Client: The target is the DUF2171 domain-containing protein from Alphaproteobacteria, and the two sequences are these.
Target: MFNDTKFRAAALIRPGMEVITSDGKRAGYVVSVNTGEIITRSPERHIALEWVRRVEDDVYLGLRAQQLMWE
Starting nanobody, numbered sequentially from its first residue: QVQLVESGGGLVQAGGSLRLSCAASGYTSNALALGWFRQAPGKEREGVAAMIWNNDFNLYADSVKGRFTISRDKGKNTVYLQMDSLKPEDTATYYCAADISKTPDTNDFHWGQGTQVTVSS

The two are predicted to dock like this:
Amino acid sequence: MFNDTKFRAAALIRPGMEVITSDGKRAGYVVSVNTGEIITRSPERHIALEWVRRVEDDVYLGLRAQQLMWE
Amino acid sequence: QVQLVESGGGLVQAGGSLRLSCAASGYTSNALALGWFRQAPGKEREGVAAMIWNNDFNLYADSVKGRFTISRDKGKNTVYLQMDSLKPEDTATYYCAADISKTPDTNDFHWGQGTQVTVSS
Repeated sequence: MFNDTKFRAAALIRPGMEVITSDGKRAGYVVSVNTGEIITRSPERHIALEWVRRVEDDVYLGLRAQQLMWE
Repeated sequence: QVQLVESGGGLVQAGGSLRLSCAASGYTSNALALGWFRQAPGKEREGVAAMIWNNDFNLYADSVKGRFTISRDKGKNTVYLQMDSLKPEDTATYYCAADISKTPDTNDFHWGQGTQVTVSS
């Protein structure tokens, strides 16, 4: 099921935006967005789109940096 | 001044089909996405299908995959929702929503007034 947050994230995320964790750590820069995930570079990560909390100038996740190390 | 006008709702028997239309007027050349949400009485509004133009993909709720198809009219700001194999649980008010290019610091959706879809058994 998708909701307003996922719709907004899918629409607003652009390549080059920085991804910021809930504890304020940098998780890379957006390369692309698809139906399931954001793909970043520097470092490369595959971040599920449902973890996005909001999009402003940057992409803000609801995950802490430690949680991304498992993926 | 974006305005969204839905049409095509109605009463249909289970197994039937409907096509919803969403006509966007006003300044929409910067639209990032346009999609369909629905709300049944006593339930939260949920996303059904969306075209994400900014990133060139579509979204579908799992409950409608294979049955609903979102599309757009070439050269127009009109988006369609083709609904096939309708079920009673698809009964809801269907809303068109758009996420458009915004003034600085504004991130609001634009919503239509909704169109009723009622699927009887």

Consultant: The structures and binding effects discussed here are all computed predictions; none has been measured.

Client: The first trial makes N55F in CDR2, with the starting design as the baseline. How does it do?

Consultant: Predicted affinity is far lower, so the baseline stays. In the baseline, the binder's Asn55 side chain hydrogen-bonds to the backbone of target Ala10 and Ile13 and touches target Val33. With Phe55 the model gives no trustworthy placement, so there are no new contacts to read. Phe cannot make those hydrogen bonds, which may be part of the cost.

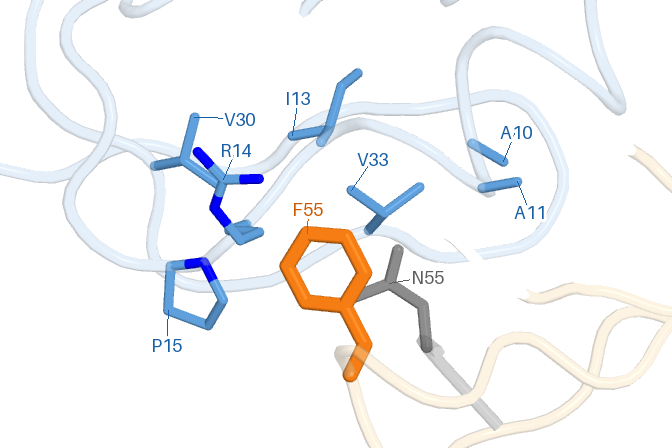
Close-up of N55F near target residues Ala10, Ile13, Arg14, Pro15 and Val33, with the old side chain gray, the new one orange and the target blue. Dashes in these pictures mark polar contacts in a single prediction; a bond that most other predictions lack is treated as absent in the text.

Client: The next trial pairs L34D in CDR1 with D99V in CDR3. What changes?

Consultant: The pair is predicted to bind more tightly, and L34D/D99V becomes the new baseline. The binder's Asp99 had a salt bridge with target Arg8 and also touched target Ala11. Val99 gives that up and meets target Phe7, Ala11 and Leu12 instead, probably a good match of nonpolar with nonpolar. Position 34 only grazes target Phe7 before and after, so its share of the gain is unclear.

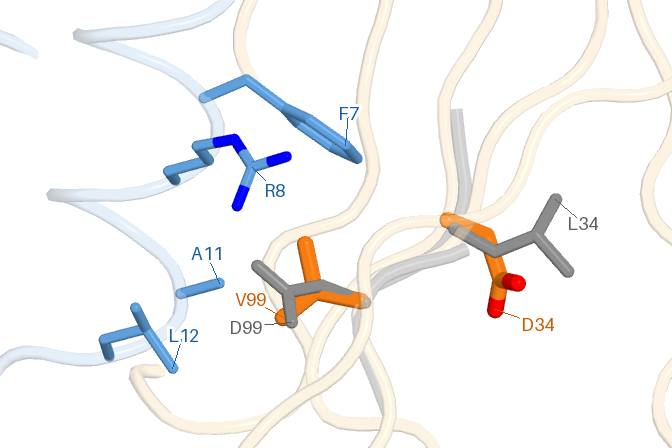
Close-up of L34D/D99V with target residues Phe7, Arg8, Ala11 and Leu12.

Client: On that baseline, the trial is A33D in CDR1 with N58Q in CDR2. And the outcome?

Consultant: It scores far below the baseline in the predictions, and neither replacement is kept. Ala33 of the binder rests against target Phe7, while Asn58 has only a slight touch on target Thr35. The variant has no dependable modelled position. A charged Asp facing Phe7 is a plausible problem, but the trial does not separate the two replacements.

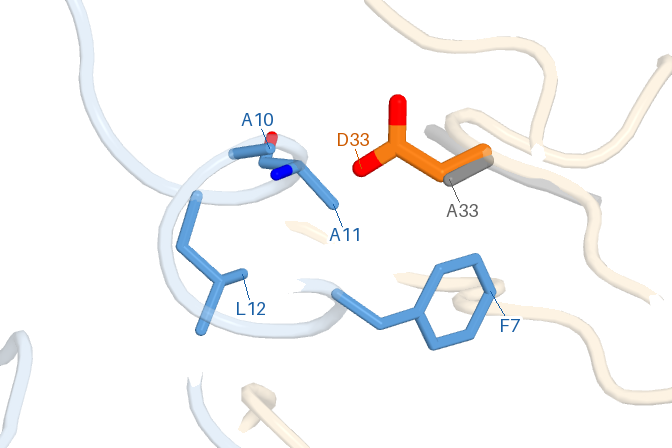
Close-up of A33D, laid onto the earlier design's pose, with target residues Phe7, Ala10, Ala11 and Leu12.

Client: Now D34M in CDR1 joins N55F in CDR2. Where does that land?

Consultant: Predicted binding is reduced, and the baseline is unchanged. This time Phe55 is placed, touching target Ile13, Arg14, Pro15, Ser32 and Val33, but the Asn55 hydrogen bonds to the backbone of Ala10 and Ile13 are gone. Met34 grazes target Phe7 much as Asp34 did. Elsewhere, the binder's Asp108 gains a salt bridge with target Arg8, and its Phe57 loses target Ala10. The lost hydrogen bonds may matter, though the two replacements cannot be told apart.

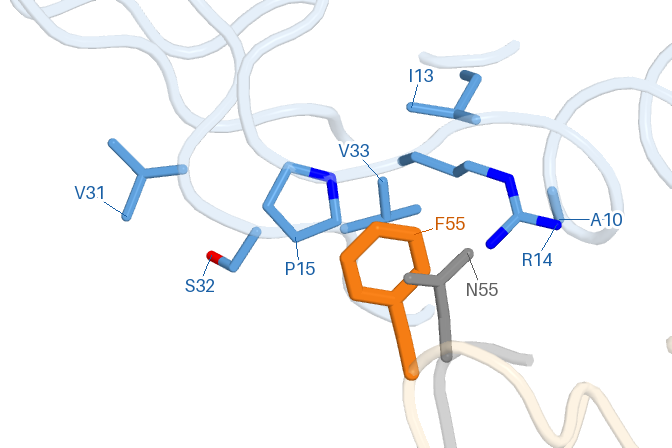
Close-up of N55F with target residues Ala10, Ile13, Arg14, Pro15, Ser32 and Val33.

Client: F109I, in CDR3, is tried alone. Which way does it go?

Consultant: Upward: predicted affinity is higher, and F109I joins L34D/D99V in the baseline. Ile109 keeps the contacts Phe109 had, with target Asp4, Phe7 and Arg8. The difference is next door, where the binder's Asp108 now forms a salt bridge with target Arg8. That pairing of opposite charges may account for the gain.

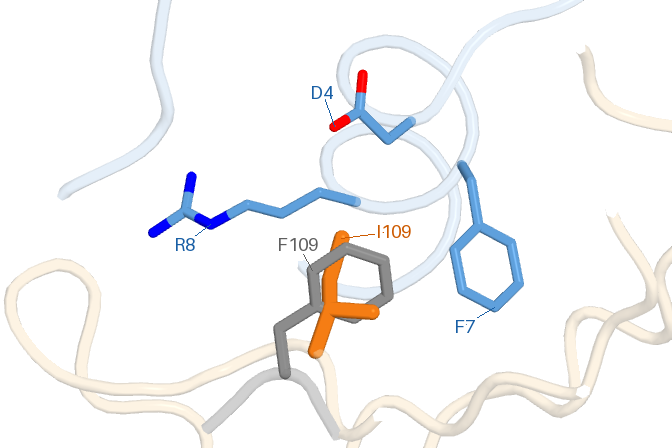
Close-up of F109I with target residues Asp4, Phe7 and Arg8.

Client: L59T is another single replacement, in CDR2. Does it bind more or less tightly?

Consultant: It is predicted to bind more weakly, so Leu59 stays. Both side chains touch target Phe2 and Thr35, but with Thr59 the binder's Phe57 loses target Ala10. Thr is smaller and more polar than Leu, so it probably offers Phe2 a poorer nonpolar partner.

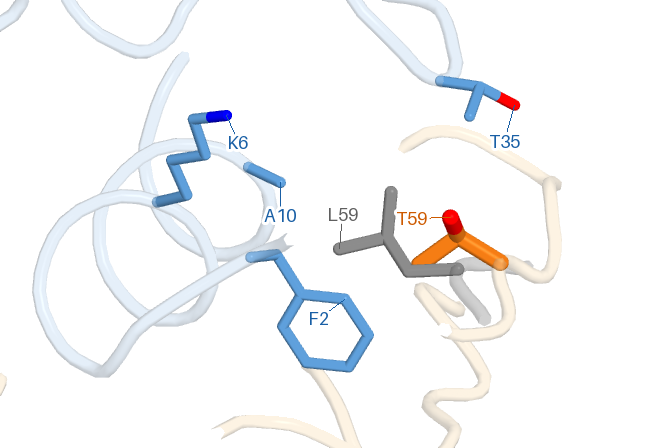
Close-up of L59T with target residues Phe2, Lys6, Ala10 and Thr35.

Client: Two CDR2 positions change together next, I52D/F57Y. What is the result?

Consultant: Predicted binding is greatly reduced, and both originals remain. In the baseline, Ile52 touches target Phe7 and Ala10, while Phe57 covers target Ala10, Val33, Asn34 and Thr35. The variant cannot be placed reliably. Asp52 would put a charge where the target is nonpolar, a likely fault, but the effect of Tyr57 stays hidden behind it.

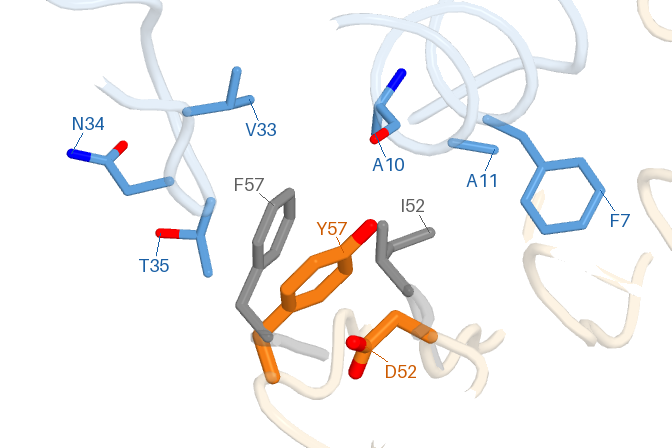
Close-up of I52D/F57Y, laid onto the earlier design's pose, with target residues Phe7, Ala10, Ala11, Val33, Asn34 and Thr35.

Client: What about L59E in CDR2 together with V99L in CDR3?

Consultant: This one scores below the baseline in the predictions and is not carried forward. Glu59 keeps target Phe2 but loses Thr35. Leu99 touches only target Leu12, where Val99 also reached Phe7 and Ala11. The binder's Phe37 loses Phe2 as well, and a new hydrogen bond from the backbone of Asn58 to Thr35 does not make up the difference. Fewer nonpolar contacts may explain the drop, with the blame unassigned between the two.

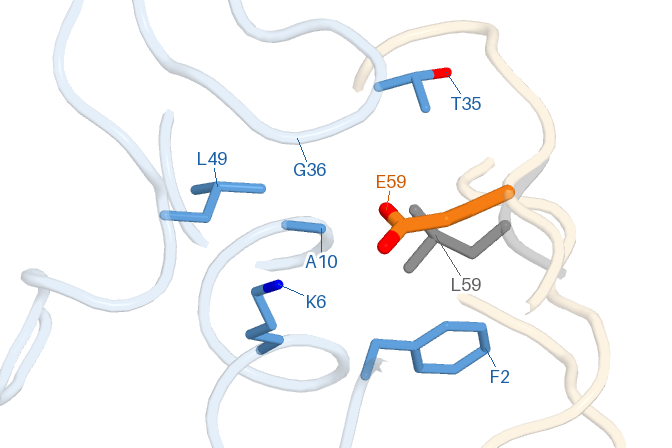
Close-up of L59E with target residues Phe2, Lys6, Ala10, Thr35, Gly36 and Leu49.

Client: A four-part trial follows: N54S/F57S in CDR2 and S101N/P104L in CDR3.

Consultant: Predicted affinity is far lower, and none of the four is kept. Ser54 does well on paper, its side chain hydrogen-bonding to the backbone of target Ala10 and Ala11, where Asn54 reached only Ala11. Ser57, however, merely brushes target Thr35, losing Ala10, Val33 and Asn34. The side chain of Asn55 also swaps its hydrogen bonds to the backbone of Ala10 and Ile13 for one to Val33. Positions 101 and 104 have no steady target contact in either version. Loss of the large Phe57 surface is a reasonable suspect, not a proven one.

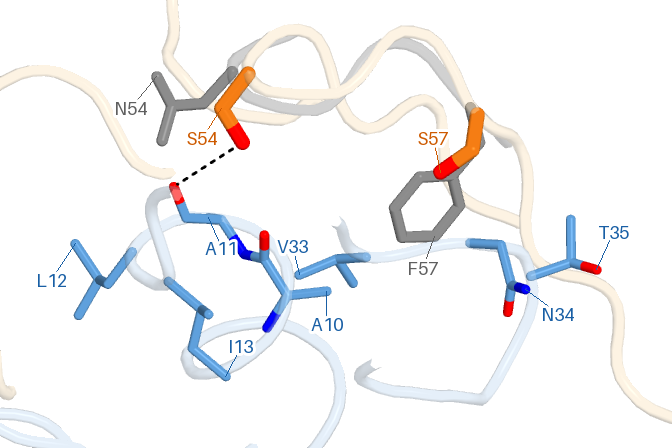
Close-up of N54S/F57S with target residues Ala10, Ala11, Leu12, Ile13, Val33, Asn34 and Thr35.

Client: Then F57A is made by itself. What does it show?

Consultant: It is predicted to bind far more weakly, and here the loss belongs to position 57 alone. Ala57 retains just a light touch on target Val33. Other binder residues lose contacts too: Ile52 with target Phe7, Asn55 with the backbone of Ala10, and Val99 with Leu12. The small Ala side chain probably cannot cover what the large aromatic ring did. The baseline keeps Phe57.

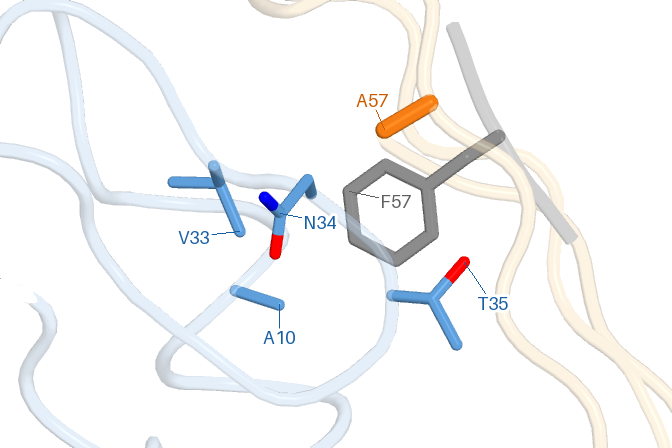
Close-up of F57A with target residues Ala10, Val33, Asn34 and Thr35.

Client: Back in CDR3, I109T is tried on its own.

Consultant: Predicted binding is essentially unchanged, so the baseline keeps Ile109. Ile109 touches target Asp4, Phe7 and Arg8; Thr109 has a hydrogen bond to Arg8 instead. The polar contact may roughly offset the lost nonpolar ones.

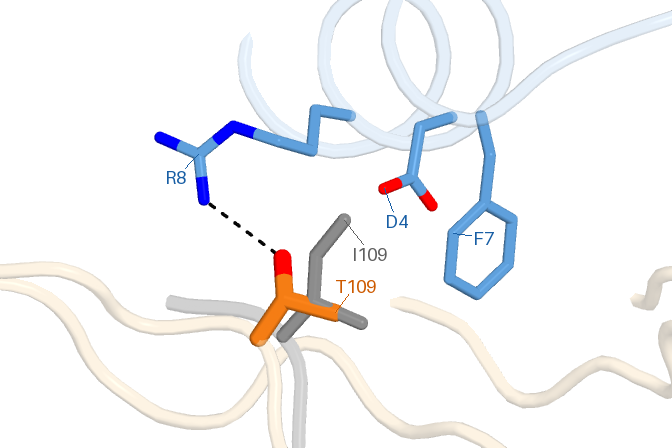
Close-up of I109T with target residues Asp4, Phe7 and Arg8.

Client: A97K/S101R adds two positive charges to CDR3. How does it compare?

Consultant: Predicted affinity is lower, and neither charge is carried forward. Lys97 gains a salt bridge with target Asp4 and still touches target Phe7, as Ala97 did. Arg101 sits near target Arg14, which has the same charge, whereas Ser101 had no steady contact. Meanwhile Val99 loses target Leu12, Ile109 loses Phe7, and Asp108 loses its salt bridge with Arg8. Those losses may outweigh the new salt bridge.

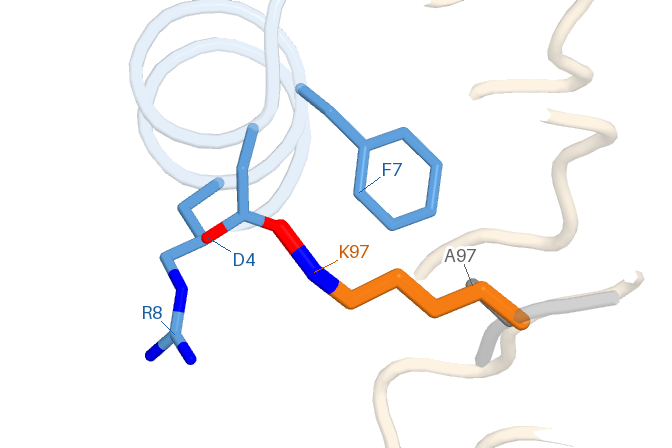
Close-up of A97K with target residues Asp4, Phe7 and Arg8.

Client: G35P in CDR1 is combined with L59Y in CDR2. What happens?

Consultant: The pair scores far below the baseline in the predictions, which therefore stands. Gly35 only skims target Phe7, and Leu59 touches target Phe2 and Thr35. No reliable placement comes out for the variant, so the contacts cannot explain the result or say which replacement matters more.

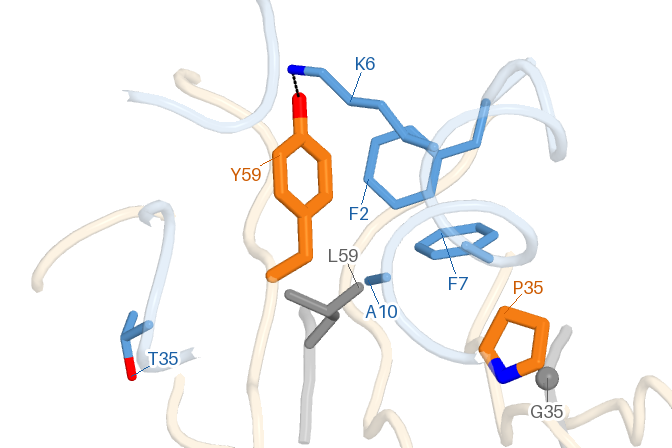
Close-up of G35P/L59Y with target residues Phe2, Lys6, Phe7, Ala10 and Thr35.

Client: A50K is a lone replacement in CDR2. Its effect?

Consultant: Predicted binding is much reduced, and Ala50 stays. The binder's Ala50 rests against target Phe2 and Phe7; the Lys50 variant has no dependable position. A long, charged side chain probably suits that aromatic pair badly.

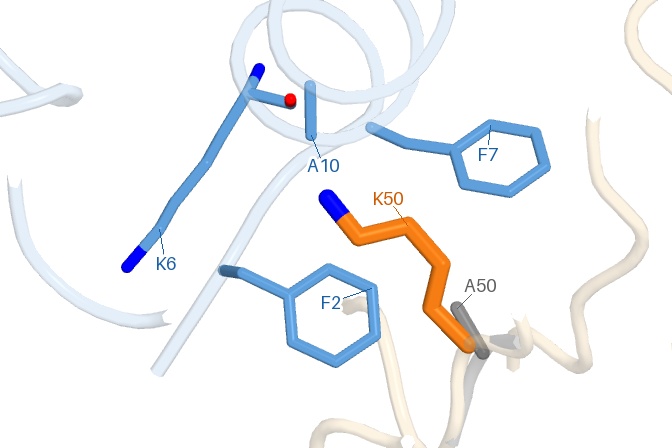
Close-up of A50K, laid onto the earlier design's pose, with target residues Phe2, Lys6, Phe7 and Ala10.

Client: Four replacements come together now: N54R/N55F in CDR2 and D105N/T106S in CDR3.

Consultant: Predicted affinity is higher, and all four enter the baseline. The side-chain hydrogen bonds of Asn54 and Asn55 to the target backbone are lost. In return, Arg54 lies against target Arg14 despite the like charge, and Phe55 touches target Ile13, Arg14, Pro15, Ser32 and Val33. The binder's Lys102 gains target Leu12 and a salt bridge with Glu56, which may help. Ile52 loses Phe7 and Phe57 loses Ala10. Asn105 has no steady contact, and Ser106 just grazes Arg8. N55F scored lower in both earlier trials, so its value seems to depend on its companions, but which ones is unresolved.

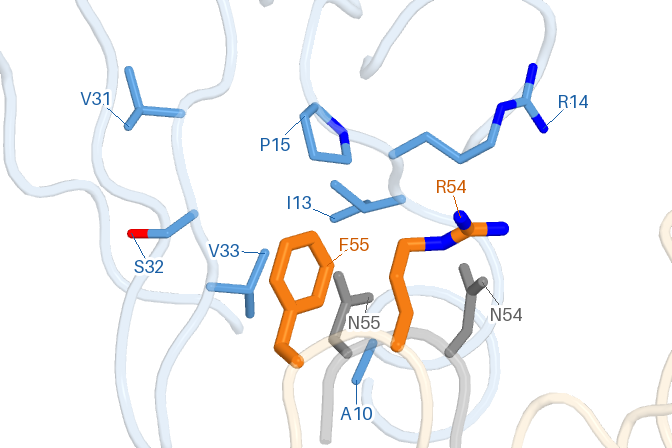
Close-up of N54R/N55F with target residues Ala10, Ile13, Arg14, Pro15, Ser32 and Val33.

Client: On this baseline, the trial is F55N/F57N in CDR2 with K102R/N107G in CDR3.

Consultant: It is predicted to bind far more weakly, and none of it is kept. Asn55 only grazes target Val33, and Asn57 trades its contacts with Val33, Asn34 and Thr35 for a hydrogen bond to the backbone of Val33. Arg102 keeps the positive charge yet loses target Leu12 and Glu56, and Asp108 loses Arg8. New hydrogen bonds, from the Arg54 side chain to the backbone of Ala11 and from the Gly107 backbone to Arg8, do not compensate. Losing two aromatic side chains is a likely contributor, though four changes are mixed here.

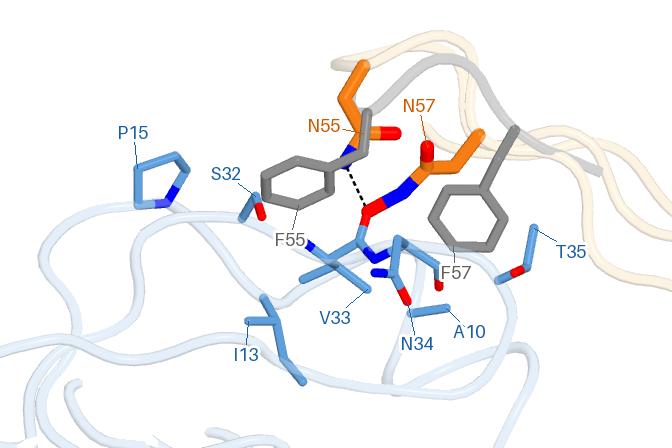
Close-up of F55N/F57N with target residues Ala10, Ile13, Pro15, Ser32, Val33, Asn34 and Thr35.

Client: Which design stands as the overall best?

Consultant: The one carrying L34D/N54R/N55F/D99V/D105N/T106S/F109I. Its predicted affinity is far higher than the starting design's, with moderate confidence in the modelled interface.
Best design: QVQLVESGGGLVQAGGSLRLSCAASGYTSNALADGWFRQAPGKEREGVAAMIWRFDFNLYADSVKGRFTISRDKGKNTVYLQMDSLKPEDTATYYCAAVISKTPNSNDIHWGQGTQVTVSS

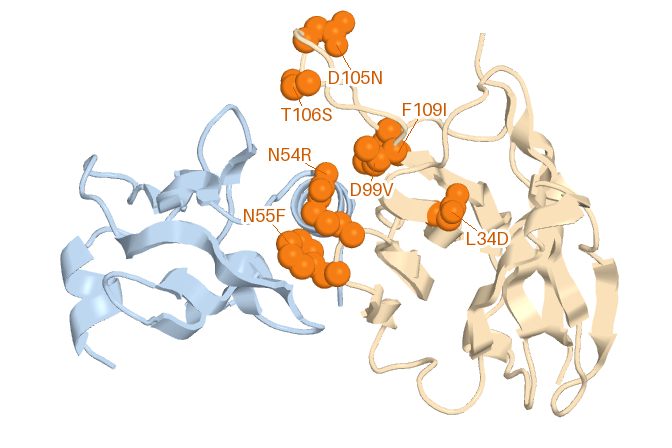
The whole final complex, with the target pale blue, the binder pale orange, and the side chains that differ from the start shown as orange spheres.

Client: So what does this target want from a binder?

Consultant: The predictions favor a mostly nonpolar surface against target Phe2, Phe7, Ala10, Ala11 and Leu12, with charges kept to the edges. Position 57 wants a large aromatic: Ala alone is far worse, and Ser, Tyr and Asn fare badly too, though in combinations. Position 50 should stay small and uncharged, and Ala is also the safer choice at 33, where Asp was tried only alongside another change. Leu suits 59; Thr alone weakens predicted binding, while Glu and Tyr were tested only in company.

In CDR3, Val99 is favored for its nonpolar contacts, though never tested alone. Position 109 is tolerant: Ile improves on Phe, and Thr matches Ile. Acidic Asp108 can pair with target Arg8, and Lys102 with target Glu56; Arg102 lost that pairing, in a mixed trial. Position 55 depends on context: Asn can hydrogen-bond to the target backbone, while Phe is favored only alongside N54R/D105N/T106S.

What to avoid is a charge facing Phe2, Phe7 or Ala10, as with Lys50 and, less certainly, Asp33 and Asp52, or a small side chain at 57. A new salt bridge or hydrogen bond is no guarantee either, since several variants gained one and still scored lower in the predictions.